Reshaping a minibinder against a bacterial cofactor biosynthesis protein

The surface this binder covers runs from a strand, through a loop bearing proline and arginine, onto a helix with aromatic side chains. It belongs to a bacterial dinitrogenase iron-molybdenum cofactor biosynthesis protein.

The target sequence: MKVLLAVEGERVAAHFGHAPSFLIAEIEDGRVKHRELVPNPGHRPGFLPAYFSQMGITHVIAGGMGPRAQELFQAHGITTILGVQGSVEEVLRAFCDNRLVPGPSLCDHGQEGTHGSCGGRCGGHSS

The starting binder, 65 residues long: SRLLIRALARRERYLDREIDFYERILDSMKDKNSPEGKIVKQIVENLMIMYMRAFMMKHRLEKAQ

Predicted structure:
């Protein structure tokens, strides 16, 4: 199977569309057989789901993702695992060991309808 | 190779302009779900895939330098 991780440096990125790069990990028998870093071209978010859907990706891992990108991946039968934080190496290990627990999108400003950062909205985080 | 990297960069710019052109066609349509609208959406998707492939080929060549 192939897994796509939104990455920033050595950590999982908080937002799929704004991630500086993506890691494609090919997993076989619970081990990473191959990995490739793919830079984000930096414009047209539509490039990303359209392209990655052609590559045999089964899962996408990020801290958060806008609803449009989620919809596009789901339409191609690709599972999105959101609410993920931490180092890329630890997240990959957890995924290979079937220990990775999905959560709600951590930074989905589209759901809240604002252009502000999450920092200002965290003041209203009374859940 | 520098020449191939430049050629791929030129291809990226060409594809980006083509995407802009067809997106303007789509935006001008009253019914984007008409048969014509569906064709334009398909063209745009195919161009986006081609753009990413050229981008990745260029990136891999740059990394090998």
């Amino acid at each position: 199977m192939k897994v796509l991780l939104a990455v920033e440096g050595e950590r999982v990125a908080a937002h799929f569309g704004h991630a500086p790069s993506f890691l494609i990990a090919e997993i076989e028998d619970g081990r990473v057989k191959h990995r490739e870093l793919v830079p984000n071209p930096g414009h047209r978010p539509g490039f990303l789901p359209a392209y990655f859907s052609q590559m045999g990706i089964t899962h996408v891992i990020a801290g958060g993702m806008g609803p449009r990108a989620q919809e596009l991946f789901q339409a191609h039968g690709i599972t999105t695992i959101l609410g993920v934080q931490g180092s890329v190496e630890e997240v990959l290990r957890a995924f290979c060991d079937n220990r990775l627990v999905p959560g709600p999108s951590l930074c989905d400003h589209g759901q809240e309808g604002t252009h502000g950062s999450c920092g200002g909205r965290c003041g209203g985080h009374s859940s | 190779s520098r020449l191939l990297i430049r050629a791929l960069a030129r291809r990226e710019r060409y594809l980006d302009r083509e995407i802009d052109f067809y997106e303007r066609i789509l935006d001008s349509m009253k019914d984007k779900n008409s048969p014509e609208g569906k064709i334009v959406k398909q063209i745009v998707e195919n161009l986006m895939i081609m753009y990413m492939r050229a981008f990745m080929m260029k990136h891999r060549l740059e990394k090998a330098q």

Every structure and outcome here is computed, and none has been confirmed by experiment. Each round mutates the running best, which is replaced only when a variant improves on it.

Q: Will p.Met52Gly, in the binder's second helix, let it engage the target more strongly?

A: No, less strongly, the prediction says. Methionine rests against target Pro41, Phe47 and Tyr51, whereas glycine only grazes the aromatic rings, probably leaving a hydrophobic hollow unfilled. Binder Asp16 also loses its hydrogen bond to target His43.

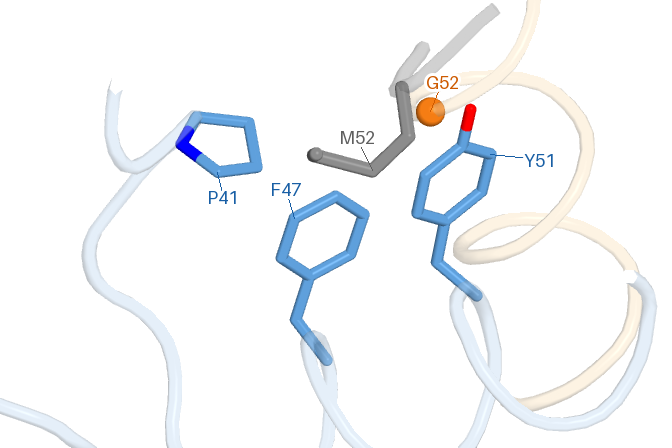
The p.Met52Gly site, with the old side chain gray, the new residue orange, and target Pro41, Phe47 and Tyr51 blue. Dashes in these pictures mark polar contacts in a single prediction; the text follows the consensus of the predictions, so the two can differ.

Q: What does p.Met48Gln, one turn earlier, do to the interaction?

A: It tightens the predicted interaction and is carried forward. Methionine touches target Arg44, Gly46 and Phe47; the more polar glutamine keeps only Phe47. Binder Asp16 and Ile19 also give up contacts with target Arg44, so the contacts do not explain the gain.

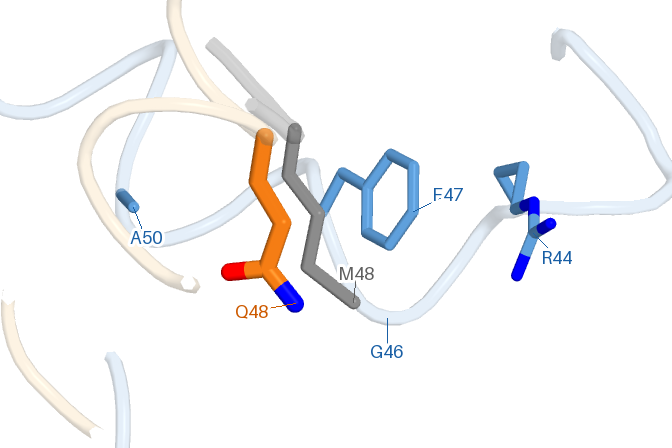
The p.Met48Gln site with target Arg44, Gly46, Phe47 and Ala50.

Q: With binder Gln48 in place, is the p.Met52Gly variant a poorer binder than the running best?

A: Yes, it is predicted to be far poorer. Here methionine also reaches target Leu48, and glycine again surrenders nearly all of this nonpolar contact.

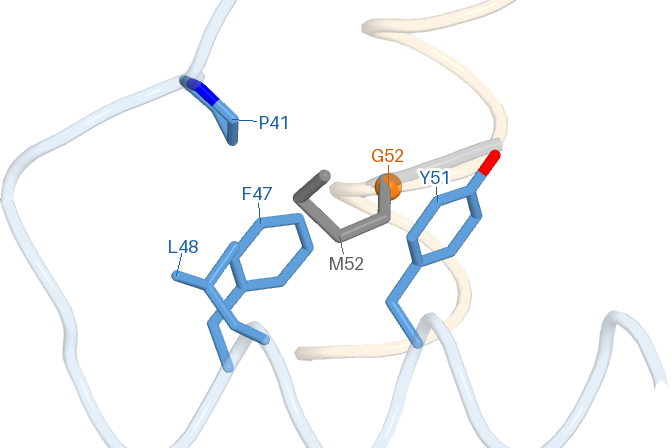
The p.Met52Gly site with target Pro41, Phe47, Leu48 and Tyr51.

Q: Will p.Gly37Ala with p.Val44Ile strengthen the binder's hold?

A: No, modelled binding is about as strong, and neither is kept. Each adds a carbon to the second helix, but neither position touches the target consistently, before or after.

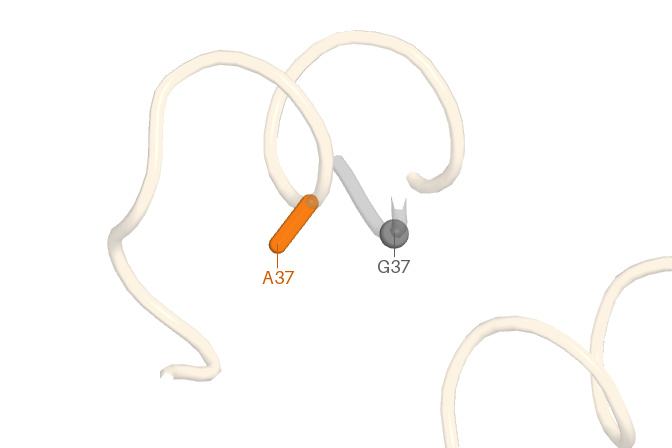
The p.Gly37Ala site, with no target residue near enough to draw.

Q: How does p.Glu45Leu, in the second helix, affect the interaction?

A: It greatly loosens the computed interaction. Both side chains lie against target Ala50, but leucine cannot make glutamate's hydrogen bond to target His76. Losing polarity here may be the cost.

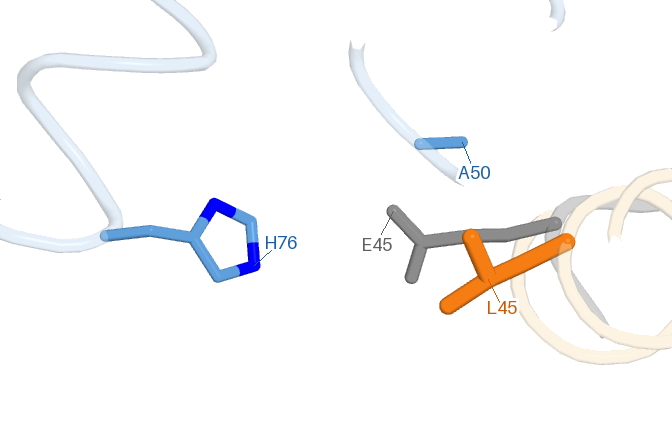
The p.Glu45Leu site with target Ala50 and His76.

Q: Is the p.Ile49Met variant, mutated one turn further along, a poorer binder?

A: Yes, much poorer in the prediction. Isoleucine meets target Ala50 and Gln54; methionine keeps Gln54 but trades Ala50 for target Tyr51, while binder Met52 loses target Leu48. The compact, branched side chain may fit this helix surface better than a long, flexible one.

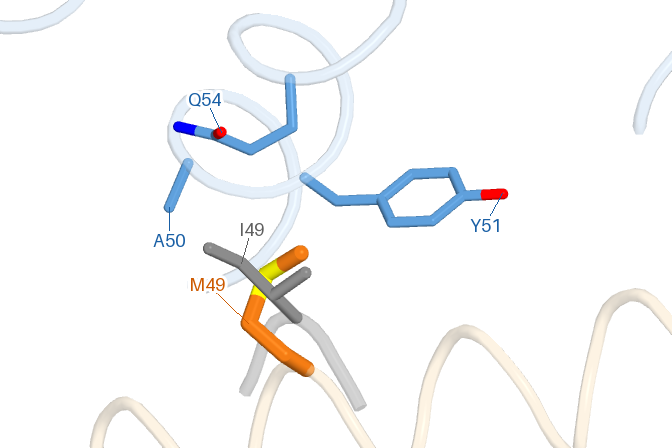
The p.Ile49Met site with target Ala50, Tyr51 and Gln54.

Q: Will p.Tyr51Ile with p.Arg60Lys, both in the second helix, make the binder engage more strongly?

A: No, it is expected to engage far less strongly. Binder Tyr51 leans on target Phe47, while isoleucine makes no lasting contact. Binder Arg60 forms a salt bridge with target Glu36, which lysine scarcely reaches. Either loss could matter.

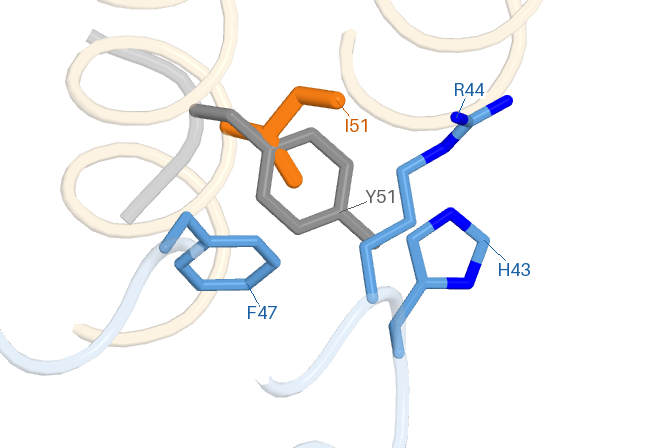
The binder's p.Tyr51Ile site with target His43, Arg44 and Phe47.

Q: What does p.Gln48Tyr do to the interaction?

A: It loosens the modelled interaction. Tyrosine keeps target Phe47 and adds Gly46 and Ala50, and binder Asp16 and Ile19 regain contacts with target Arg44. More contact need not mean a better design, and these changes leave the decline unexplained.

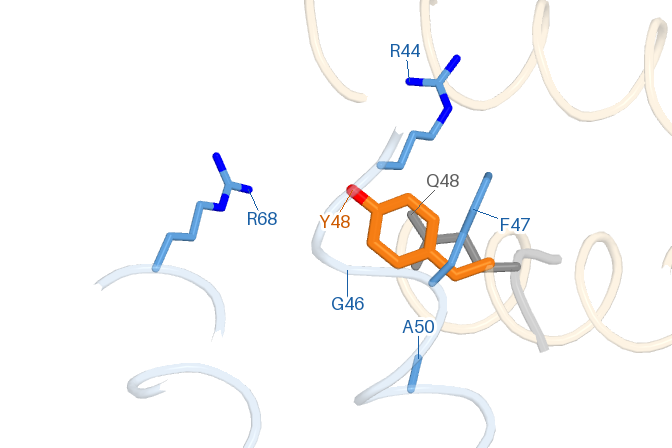
The p.Gln48Tyr site with target Arg44, Gly46, Phe47, Ala50 and Arg68.

Q: Is the p.Gln48Val variant a poorer binder than the running best?

A: Yes, predicted binding is far poorer. Valine still touches target Phe47, but binder Met52 loses that ring and binder Met56 loses target Tyr51. The harm may therefore come indirectly, through shifted packing along the helix in this design.

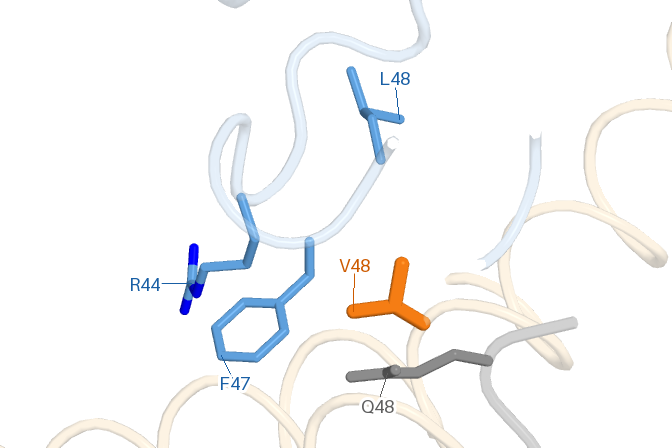
The p.Gln48Val site with target Arg44, Phe47 and Leu48.

Q: Will p.Lys38Arg with p.Met52Gly give a stronger hold?

A: No, the computed hold is far weaker. Binder position 38, in the second helix, stays clear of the target with either residue. Glycine again abandons most of methionine's hydrophobic patch, the likelier cause given how it fares alone.

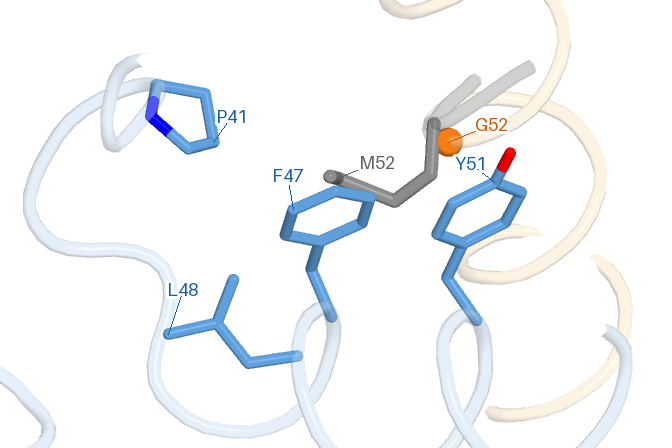
The p.Met52Gly site with target Pro41, Phe47, Leu48 and Tyr51.

Q: What do p.Ile25Arg and p.His59Tyr together do to the interaction?

A: They tighten the predicted interaction, and both join the running best. Binder position 25, in the first helix, has no stable target contact either way. At position 59, in the second, tyrosine sits against target Pro39 as histidine does. A larger aromatic face may suit proline, but neither mutation can be credited alone.

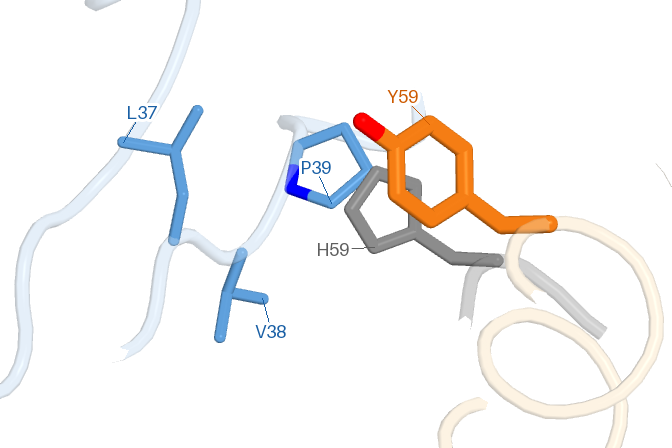
The p.His59Tyr site with target Leu37, Val38 and Pro39.

Q: On this new running best, does p.Gln48Val make a poorer binder?

A: No, the model gives an equivalent binder, and glutamine stays. Valine keeps target Phe47 and loses Ala50. Binder Asp16 gains hydrogen bonds to target His43 and Arg44, perhaps offsetting those lost from binder Glu45 to target His76 and from binder Tyr51 to target His43. The same mutation can fare differently in another background.

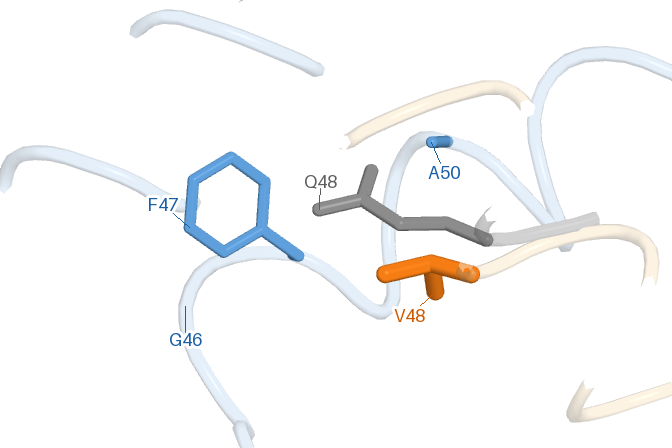
The p.Gln48Val site with target Gly46, Phe47 and Ala50.

Q: Will p.Gln48Phe let the binder engage more strongly?

A: Yes, more strongly as modelled, and it is carried forward. Glutamine touches target Phe47 and Ala50, whereas phenylalanine nestles among target Arg44, Phe47, Leu48 and Tyr51. Binder Glu23 gains a salt bridge to target Arg44, although binder Glu45 loses its bond to target His76. The ring plausibly fills a largely nonpolar pocket. Tyrosine's hydroxyl might keep it out of that pocket, though tyrosine was tried in a different background.

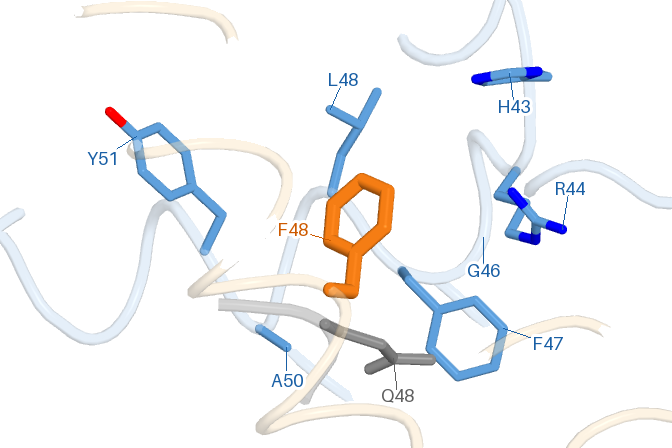
The p.Gln48Phe site with target residues including Arg44, Phe47, Leu48 and Tyr51.

Q: What does p.Arg60Lys do on its own?

A: Nothing notable; the predicted interaction holds, and arginine stays. Here either positive side chain forms the salt bridge with target Glu36. This points suspicion at p.Tyr51Ile in the earlier pair, although the background has since changed.

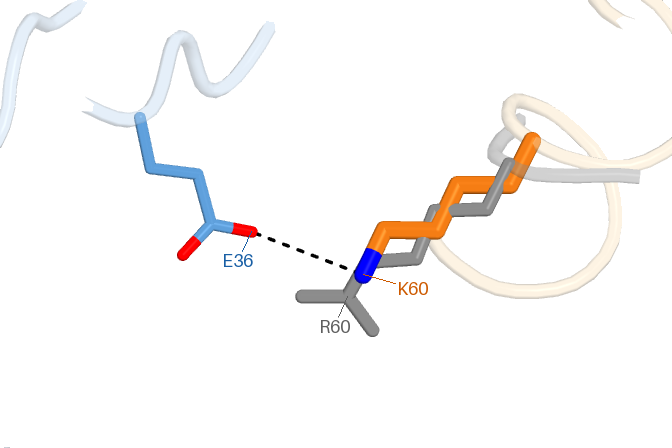
The p.Arg60Lys site with target Glu36.

Q: Is the p.Phe48Leu variant a poorer binder than the running best?

A: Yes, it is expected to be far poorer. Leucine retains target Arg44 and Phe47 but misses target Leu48 and Tyr51, and binder Glu45 loses target Phe47. Being hydrophobic is apparently not enough without the ring's reach and shape.

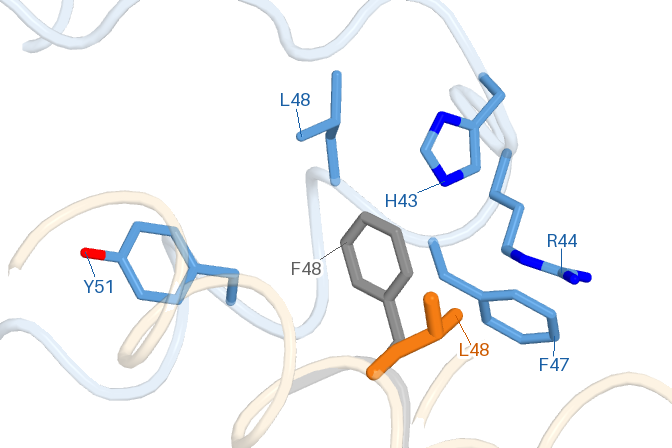
The p.Phe48Leu site with target His43, Arg44, Phe47, Leu48 and Tyr51.

Q: Will p.Tyr51Val with p.Phe55Tyr, a turn apart on the second helix, strengthen engagement?

A: No, computed engagement is much weaker. Valine loses binder Tyr51's contact with target Pro41. Binder Tyr55 keeps phenylalanine's contacts with target Pro39 and Pro41 and adds a hydrogen bond to the backbone of target Asn40. The missing ring at binder position 51 seems the likelier cause, but neither mutation is tested alone.

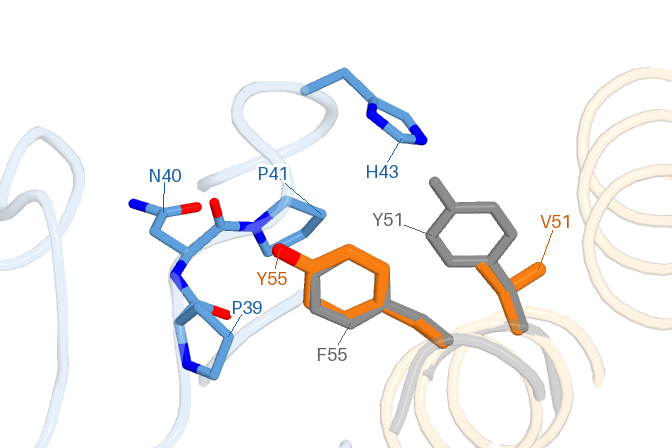
The binder's p.Phe55Tyr and p.Tyr51Val sites with target Pro39, Asn40, Pro41 and His43.

Q: How do p.Asp16Asn and p.Glu45Asn together affect the interaction?

A: The modelled interaction holds about level, and neither is kept. In the first helix, binder Asn16 replaces the salt bridge to target Arg44 with a hydrogen bond and preserves the backbone bond. Binder Asn45 keeps target Ala50 but loses Phe47. Polarity without charge may suffice at both positions.

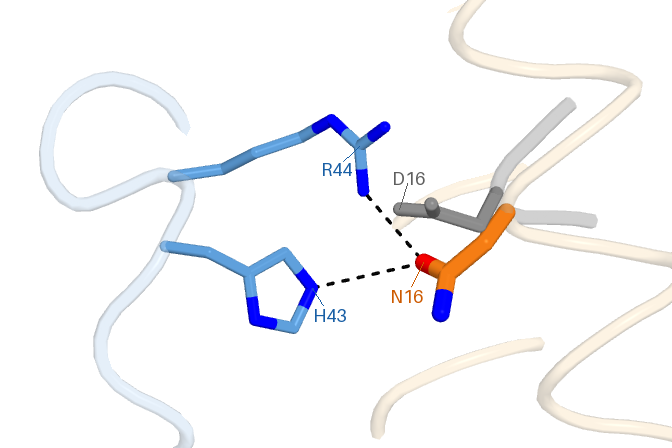
The p.Asp16Asn site with target His43 and Arg44.

The overall best design carries p.Ile25Arg, p.Met48Phe (by way of glutamine) and p.His59Tyr. It is predicted to bind far better than the start, with a confidently modelled interface.

Its sequence: SRLLIRALARRERYLDREIDFYERRLDSMKDKNSPEGKIVKQIVENLFIMYMRAFMMKYRLEKAQ

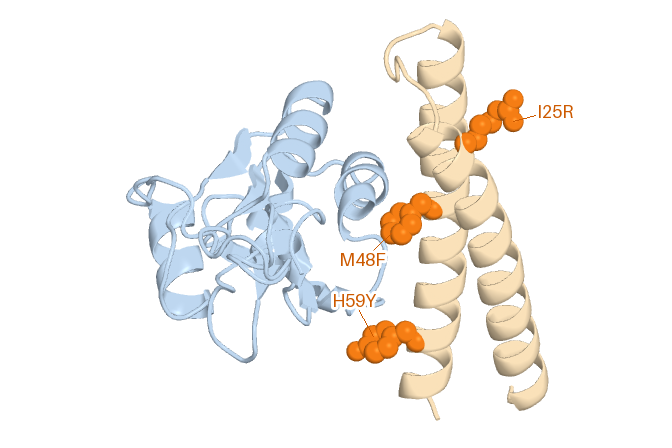
The whole final complex, with the target pale blue, the binder pale orange, and side chains that differ from the start as orange spheres.

What, then, does this target want? The predictions favor a hydrophobic center on the binder's second helix: Phe48 and Met52 reaching target Leu48 and Tyr51, and branched Ile49 beside target Ala50 and Gln54. The favored design also lays aromatic rings at binder positions 51, 55 and 59 over target Pro39 and Pro41, though their separate contributions are untested.

Around that center, binder Asp16, Asp20 and Glu23 pair with target Arg44, and arginine or lysine at binder position 60 meets target Glu36. Neutral polar residues appear tolerated at binder positions 16 and 45. In the binder, the predictions argue against glycine at 52, methionine at 49, leucine at 45, leucine, valine or tyrosine at 48, and probably branched aliphatic replacements for the ring at 51.